Target: cobalamin-dependent protein from Actinomycetes, possibly one domain of it: MTIRAVLGMLGADVHNKGLRTFARRLRDRGAEVIYLGDHNTAARLAGAAVAEDADVVGVSFGMASYLEHCQRLVAALREIGAEDIPVMVGGLIHRADADALHQVGVAGVFTPGHTMDEVVAWLEETTGKPLGNSRPASAGWHGS
Starting binder, a 94-residue minibinder: SEEEKEKREKEMKEILRKIKEVLEKNPELVKEFIEKYKKLAEEDDKFSDFIDDIENLEDLIYFIDWLIEDYDEREEIVVLLALIALVEVLEKNQ

Modelled complex:
Amino acid sequence: MTIRAVLGMLGADVHNKGLRTFARRLRDRGAEVIYLGDHNTAARLAGAAVAEDADVVGVSFGMASYLEHCQRLVAALREIGAEDIPVMVGGLIHRADADALHQVGVAGVFTPGHTMDEVVAWLEETTGKPLGNSRPASAGWHGS
Amino acid sequence: SEEEKEKREKEMKEILRKIKEVLEKNPELVKEFIEKYKKLAEEDDKFSDFIDDIENLEDLIYFIDWLIEDYDEREEIVVLLALIALVEVLEKNQ
């Protein structure tokens, strides 16, 4: 059983090369990734997360207002009874805003200084599921 | 200590201001800098979400200003990789 992630850009933000690369790197680590591209509404991402039985919803922000968008996404998940699906946010997130994001219900916040190993570890801890083919045989006994 | 963290923060911000200044004065180097920077970040296993979106000087300035505005020591390695990229580009283009 592997982690299934729904990823997409919210609203008008079209700086999507980073999220596409993240999707690829997450798949290389053994996740199932449903990438919804650009111009999603919060309702569309939330609906897809439920339809795909996602373990996590991921959004990326470059130059858009992330607090309002994340609040709408968490509210959309709650409205359809899926508030237990964690939301992760990546991009240029100010340190001063990280607490506000957690207060609106974002479960994980990631910036360029994080490593992929940190993201993977967080996903395994948060979902309770391992990522599949992330390592050679010596990595096969991680209890996450 | 807090004093050492504040000193290190000031050093990182000064490095960022210098990188910005050099690239603004030498826009012909920007494309090569971006290519080198992205490669270094990937080799260092950075979560390079926004870094992969950088395509031009305007994107670089936005990113550098983000690093300066609310600096966090977590981003120190990202700053140092940018400095390395700049030095390598400058040496190649002497």

All structures and effects described here were computed, the effects from scores of the modelled interface, and none was measured by experiment.

## Design 1: D70L and D72E

D70L, on the binder's helix 3, and D72E, in the loop after it, together gave weaker predicted binding, so the incumbent stayed. D70 had hydrogen-bonded to the backbones of target R95 and A96; L70 only touched R95 and T111. E72 kept D72's salt bridge to R95. The pose also shifted, costing binder D45 its salt bridges to target R25 and R29. Leucine's inability to hydrogen-bond may have contributed, but the shift blurs the cause.

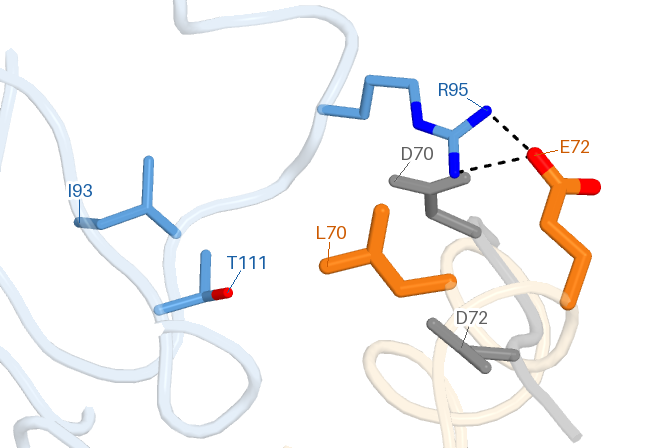
Close-up of D70L and D72E, with the old binder laid onto the new pose: old side chains gray, new ones orange, and target I93, R95 and T111 blue. These views use one predicted model apiece and draw its polar contacts as dashes; the text counts only contacts that most of the models share.

## Design 2: F47M

F47M, in the binder loop between helices 2 and 3, ranked lower than the incumbent and was dropped. F47 had touched target F22, G90, F110, T111, H114 and V119. M47 lost G90 and T111 but kept the rest, along with the backbone-to-backbone hydrogen bond to H114. Nearby, binder D49 lost its hydrogen bond to S60 and I51 its contact with P112. Methionine is also nonpolar, so these neighboring losses may have mattered as much as the swap itself.

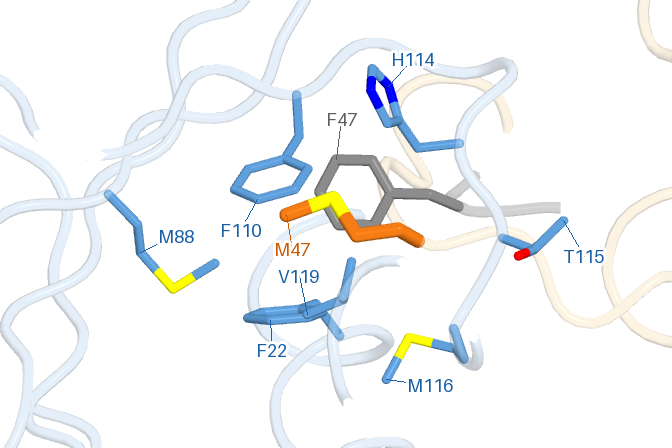
Close-up of F47M with target F22, M88, F110, H114, T115, M116 and V119.

## Design 3: K46L

K46L, in the same loop, was expected to be a stronger binder, and it became the incumbent. K46's side chain had hydrogen-bonded to the backbone of target G113, and L46 gave that up. The hydrogen bond from residue 46's own backbone to target R25 remained, and binder S48 gained one to R25 as well. Removing a positive charge close to an arginine may have eased repulsion.

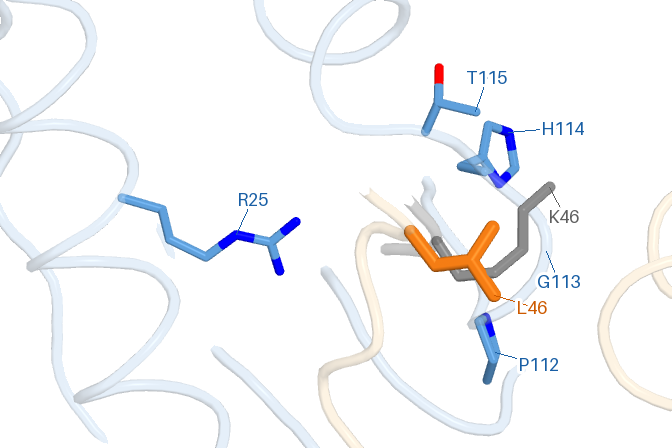
Close-up of K46L with target R25, P112, G113, H114 and T115.

## Design 4: F50V, D53Q and E75H

With F50V and D53Q in the loop before helix 3 and E75H in the loop before helix 4, the modelled interface deteriorated badly; the incumbent stayed. V50 kept F50's contact with target L92 but lost G62. Q53 still touched H15 and K17 and hydrogen-bonded to nearby backbone. H75 lost E75's hydrogen bonds to T111 and the G113 backbone. The pose shifted too, and D45 again lost its salt bridges. Losing D53's negative charge beside K17 may have hurt, though three mutations came together.

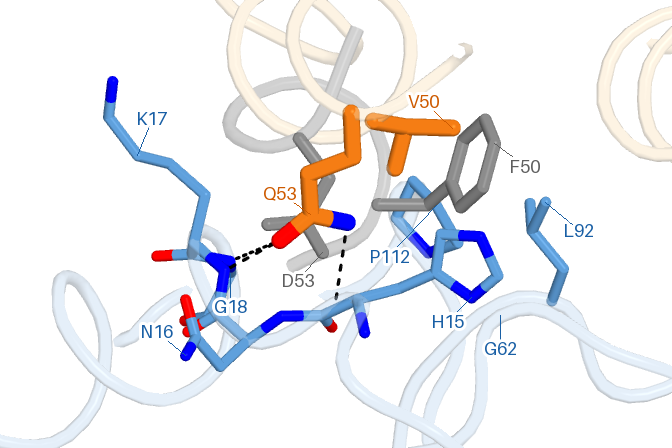
Close-up of F50V and D53Q with target H15, N16, K17, G18, G62, L92 and P112.

## Design 5: D49E and R74K

D49E, in the loop before helix 3, and R74K, in the loop after it, made for much weaker predicted binding, and neither was kept. D49 had hydrogen-bonded to target S60 and the L19 backbone; E49 touched K17 and T21 instead. K74 lost R74's salt bridge to E118 but hydrogen-bonded to the G113 backbone. Both swaps preserved charge, so charge type alone does not explain the drop. The pose shifted once more, breaking D45's salt bridges, which may be part of the answer.

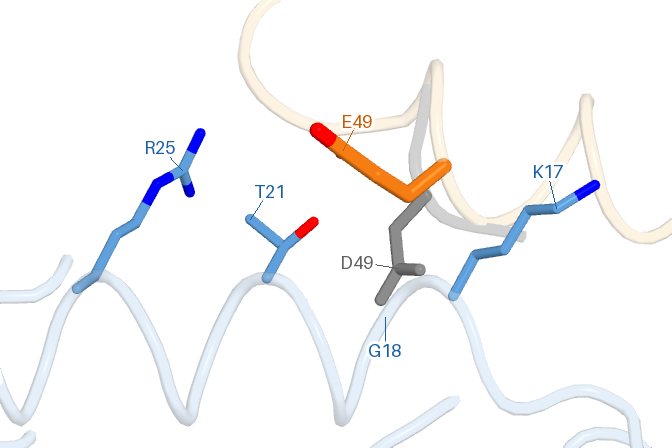
Close-up of D49E, with the old binder laid onto the new pose and target K17, G18, T21 and R25 shown.

## Design 6: F47V and F50G

F47V and F50G, both in the loop before helix 3, ranked higher as a pair and became the incumbent. V47 kept the backbone pairing with target H114 but touched only H114 and T115, far fewer residues than F47 had. G50 retained just a trace of contact with L92. Binder S48 switched its hydrogen bond from R25 to the G18 backbone. Contacts were mostly lost, so they do not explain the gain, and the pair cannot be separated.

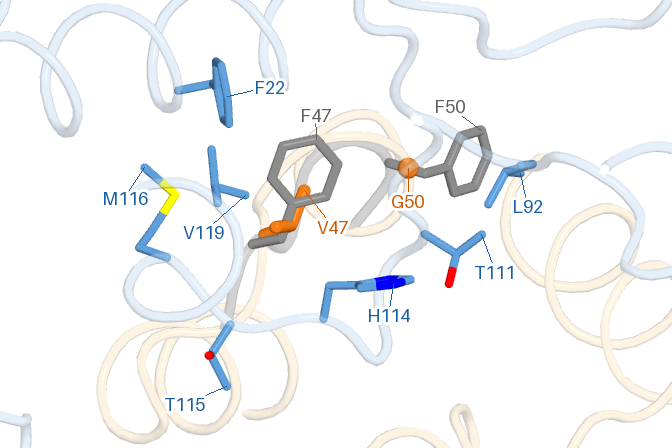
Close-up of F47V and F50G with target F22, L92, T111, H114, T115, M116 and V119.

## Design 7: E43Y, D53N and V78Q

E43Y on helix 2, D53N in the following loop and V78Q on helix 4 produced a much lower rank, leaving the incumbent in place. Residue 43 had no steady target contact before or after. N53 kept D53's contacts and added a hydrogen bond to the H15 backbone; Q78 still touched P112 and hydrogen-bonded to its backbone. These direct contacts do not explain the result. Elsewhere, binder E42 lost its salt bridge to target R24 and D45 its salt bridge to R25, so weaker charge pairing may have contributed.

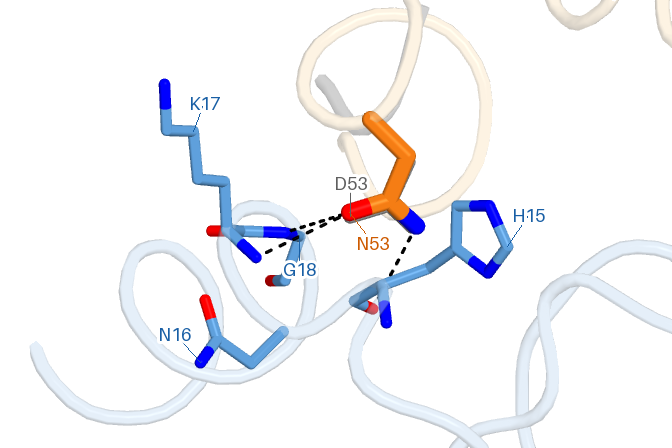
Close-up of D53N with target H15, N16, K17 and G18.

## Design 8: D52H, D53S and I77Y

D52H and D53S, neighbors in the loop before helix 3, and I77Y on helix 4 were together expected to be a far weaker binder, so the incumbent held. H52 touched target T21 but lost D52's hydrogen bond to it and its contact with K17. S53 still touched H15 but no longer hydrogen-bonded to the K17 backbone. Y77 reached W141 and H142. The loss of two negative charges near K17 is a plausible cause, though not an isolated one.

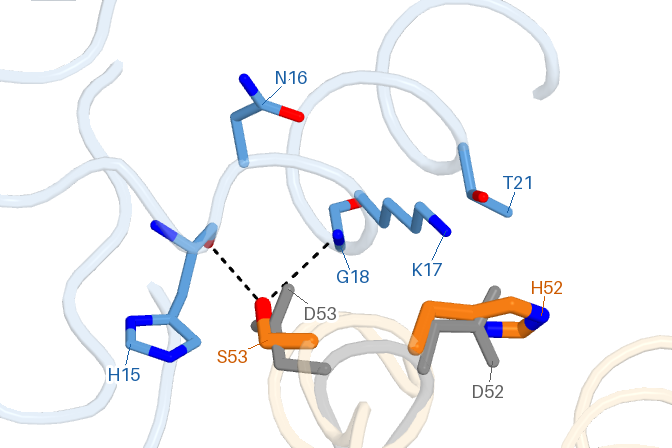
Close-up of D52H and D53S with target H15, N16, K17, G18 and T21.

## Design 9: V47P and E75Q

V47P, in the loop before helix 3, and E75Q, in the loop before helix 4, sent predicted binding sharply down, and the incumbent was unchanged. The model could not place this binder reliably, so new contacts cannot be compared with old ones. V47 had paired backbone to backbone with target H114, and E75 had hydrogen-bonded to T111 and the G113 backbone. Proline's rigidity may have disturbed the loop.

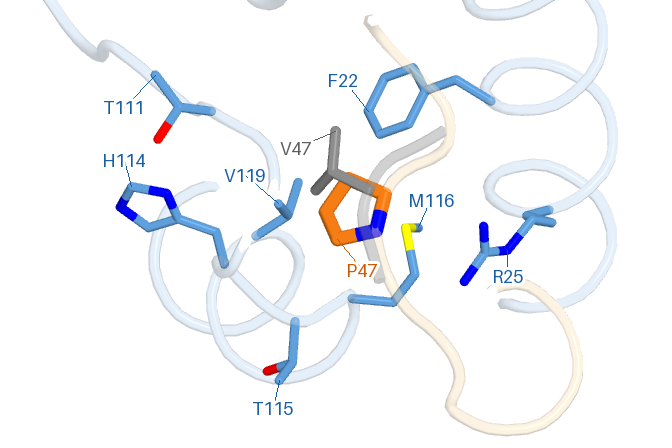
Close-up of V47P with target F22, R25, T111, H114, T115, M116 and V119.

## Design 10: D45K, L46F and S48Y

D45K, L46F and S48Y, all in the loop before helix 3, left the modelled interface far worse, and none was carried forward. K45 kept the backbone pairing with target M116 but lost the salt bridges to R25 and R29. F46 kept its backbone hydrogen bond to R25. Y48 lost S48's hydrogen bonds to the G18 and F22 backbones. Lysine put a positive charge near two arginines, a likely source of repulsion, although the other mutations may have contributed.

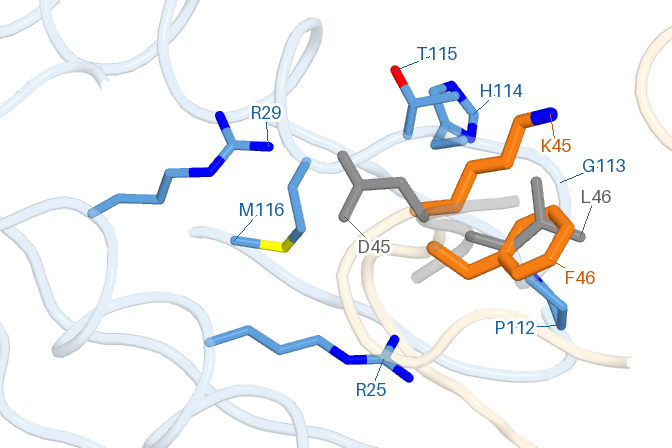
Close-up of D45K and L46F with target R25, R29, P112, G113, H114, T115 and M116.

## Design 11: D49F, D70N and V78P

Predicted binding was stronger with D49F in the loop before helix 3, D70N on helix 3 and V78P on helix 4, and this design became the incumbent. F49 gave up D49's hydrogen bond to target S60 but touched L19, F22, S60, M88, G90 and F110. N70 kept its hydrogen bond to the R95 backbone and added one to H94. P78 touched G113 as well as P112. An aromatic ring suits F49's largely nonpolar surroundings, but the credit cannot be divided among the three.

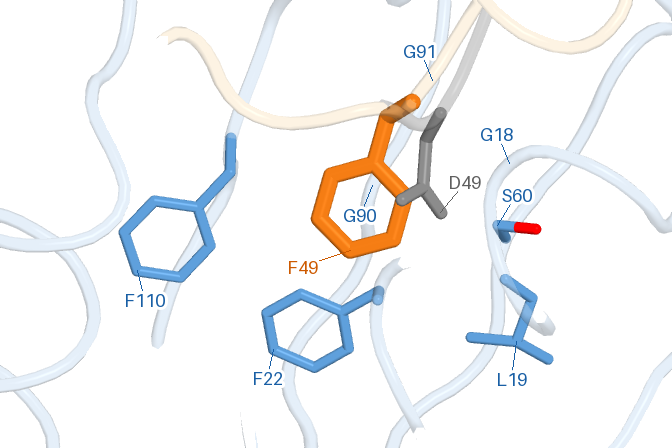
Close-up of D49F with target G18, L19, F22, S60, G90, G91 and F110.

## Design 12: E75M

E75M, in the loop before helix 4, left predicted binding about level, so the incumbent stayed. M75 lost E75's hydrogen bonds to target T111 and the G113 backbone and touched P112 instead. Small changes elsewhere went both ways: D45 gained a hydrogen bond to the M116 backbone, while W66 lost contact with H94. E75's hydrogen bonds seemingly added little on balance.

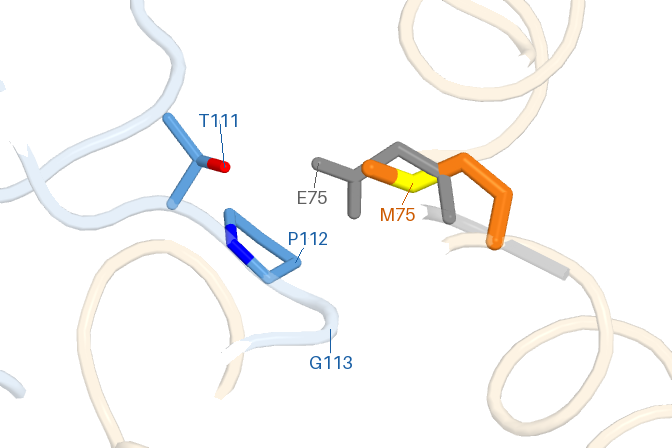
Close-up of E75M with target T111, P112 and G113.

## Design 13: D45G

D45G, at the start of the loop before helix 3, ranked much the same as the incumbent and did not replace it. G45 kept only the backbone pairing with target M116, losing the salt bridges to R25 and R29. Binder E42 formed a salt bridge to R25 in this model, which may have compensated for part of the loss.

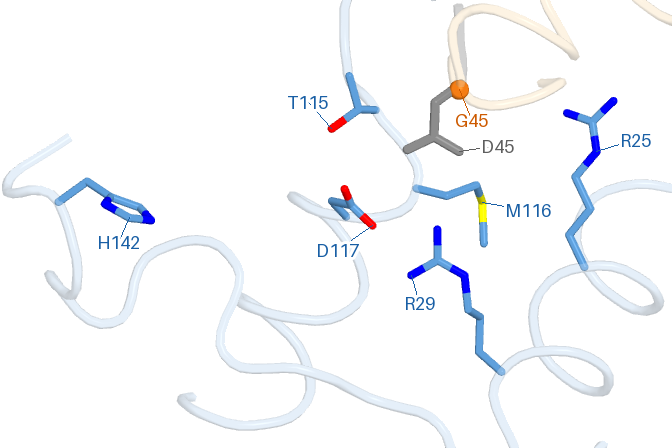
Close-up of D45G with target R25, R29, T115, M116, D117 and H142.

## Design 14: F49Y, D53F and E55D

F49Y, D53F and E55D, all in the loop before helix 3, were together expected to bind far more weakly, and the incumbent stood. Y49 kept most of F49's contacts and added hydrogen bonds to the target backbone, including V59 and M88. F53 lost D53's contact with K17 and its hydrogen bonds to the N16, K17 and G18 backbones. D55 lost E55's salt bridge to K17. Weaker charge pairing around K17 may be to blame, but the mutations were not tested apart.

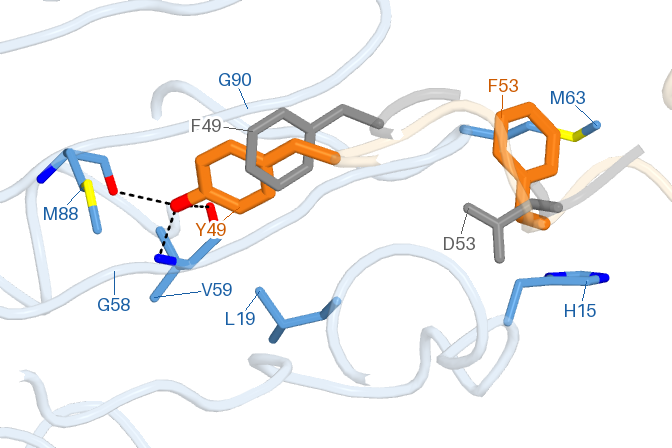
Close-up of F49Y and D53F with target H15, L19, G58, V59, M63, M88 and G90.

## Design 15: F49N, N70H and E75Q

F49N in the loop before helix 3, N70H on helix 3 and E75Q in the loop after it ranked lower, so the incumbent remained. N49 hydrogen-bonded to target S60 and touched G90, but lost L19, F22, M88 and F110. H70 lost the hydrogen bond to H94 and kept the one to the R95 backbone. Q75 hydrogen-bonded to the P112 backbone instead of T111 and G113. Small, polar asparagine may fit these nonpolar neighbors poorly, though it was not tested alone.

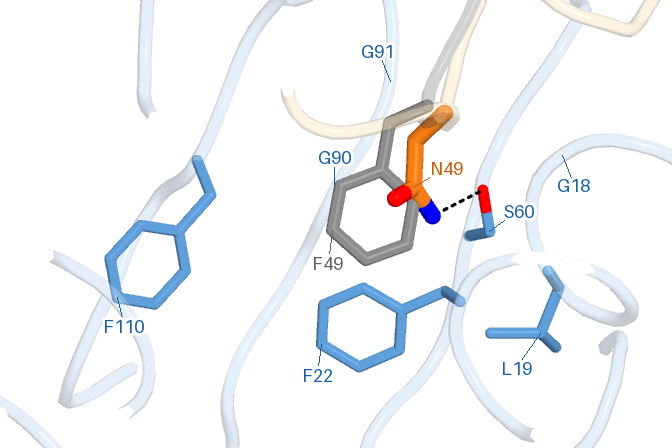
Close-up of F49N with target G18, L19, F22, S60, G90, G91 and F110.

## Design 16: E75G

E75G, in the loop before helix 4, made no clear difference to predicted binding, and the incumbent was retained. G75 had no steady target contact, so both of E75's hydrogen bonds, to T111 and the G113 backbone, were gone. As glycine has no side chain to replace them, this suggests that those bonds carried little net weight here.

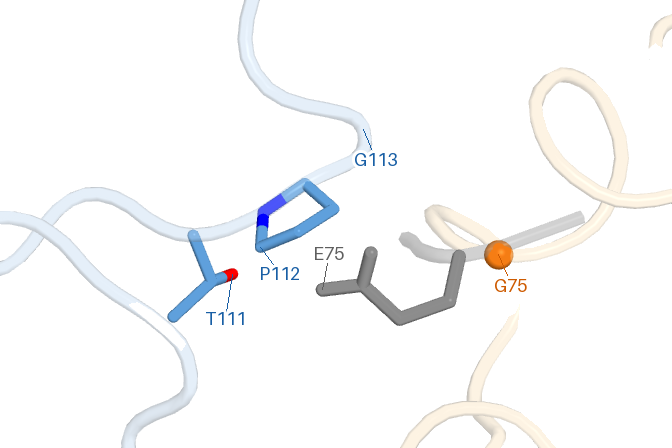
Close-up of E75G with target T111, P112 and G113.

## Design 17: L46W, V47Q and S48L

L46W, V47Q and S48L, three neighbors in the loop before helix 3, caused a large drop in predicted binding, and the incumbent stayed. W46 kept its backbone hydrogen bond to target R25 and touched H114 and T115 as well as G113. Q47 lost V47's backbone pairing with H114 and its contacts with P112 and T115. L48 lost S48's hydrogen bonds to the G18 and F22 backbones, which leucine's side chain cannot make. That may have contributed, but the three were not separated.

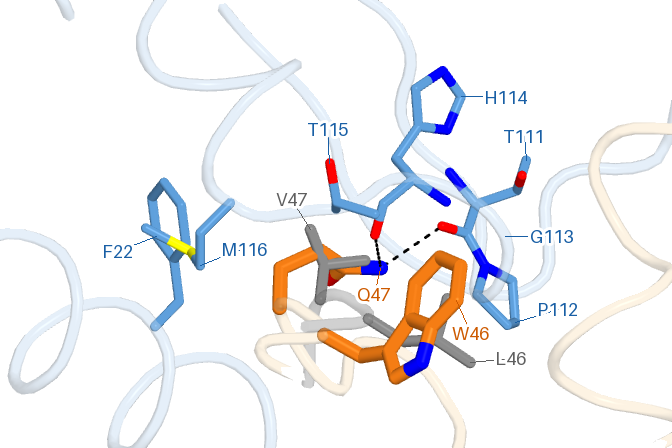
Close-up of L46W and V47Q with target F22, T111, P112, G113, H114, T115 and M116.

## The best design

The best design was the incumbent set by design 11, carrying K46L, F47V, D49F, F50G, D70N and V78P. It ranked far above the start, with a confidently modelled interface.

Final binder: SEEEKEKREKEMKEILRKIKEVLEKNPELVKEFIEKYKKLAEEDDLVSFGIDDIENLEDLIYFIDWLIENYDEREEIPVLLALIALVEVLEKNQ

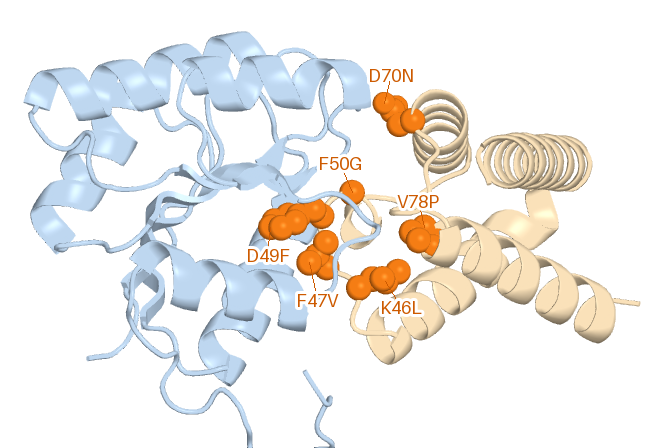
The whole final complex, with the target pale blue, the binder pale orange and the side chains that differ from the start shown as orange spheres.

## What this target wants from a binder

The predictions favor a binder whose long loop between helices 2 and 3 carries much of the interface, supported by helix 3 and the start of helix 4.

At position 46, leucine was favored over lysine, the one gain seen from a single mutation. Phenylalanine and tryptophan appeared there only in failing combinations. At 47, valine did well alongside F50G, while methionine, in the original background, did not; proline and glutamine belonged to much weaker designs. At 49, phenylalanine among target L19, F22, M88 and F110 looks best, though its gain was shared with D70N and V78P.

Near target K17, keeping D52, D53 and E55 acidic is the cautious choice: every design that altered them ranked far lower, always with other mutations present. At 48, serine's hydrogen bonds to backbone seem worth keeping, with the same caveat. At 70, a side chain that can hydrogen-bond to the R95 backbone is reasonable, and asparagine is the best supported.

Positions 45 and 75 appear more forgiving. Glycine was tolerated at both, and methionine at 75. Lysine at 45 is best avoided, since it faces target R25 and R29. Finally, more contacts did not always mean a better prediction: F47V and F50G gave up several and still ranked higher.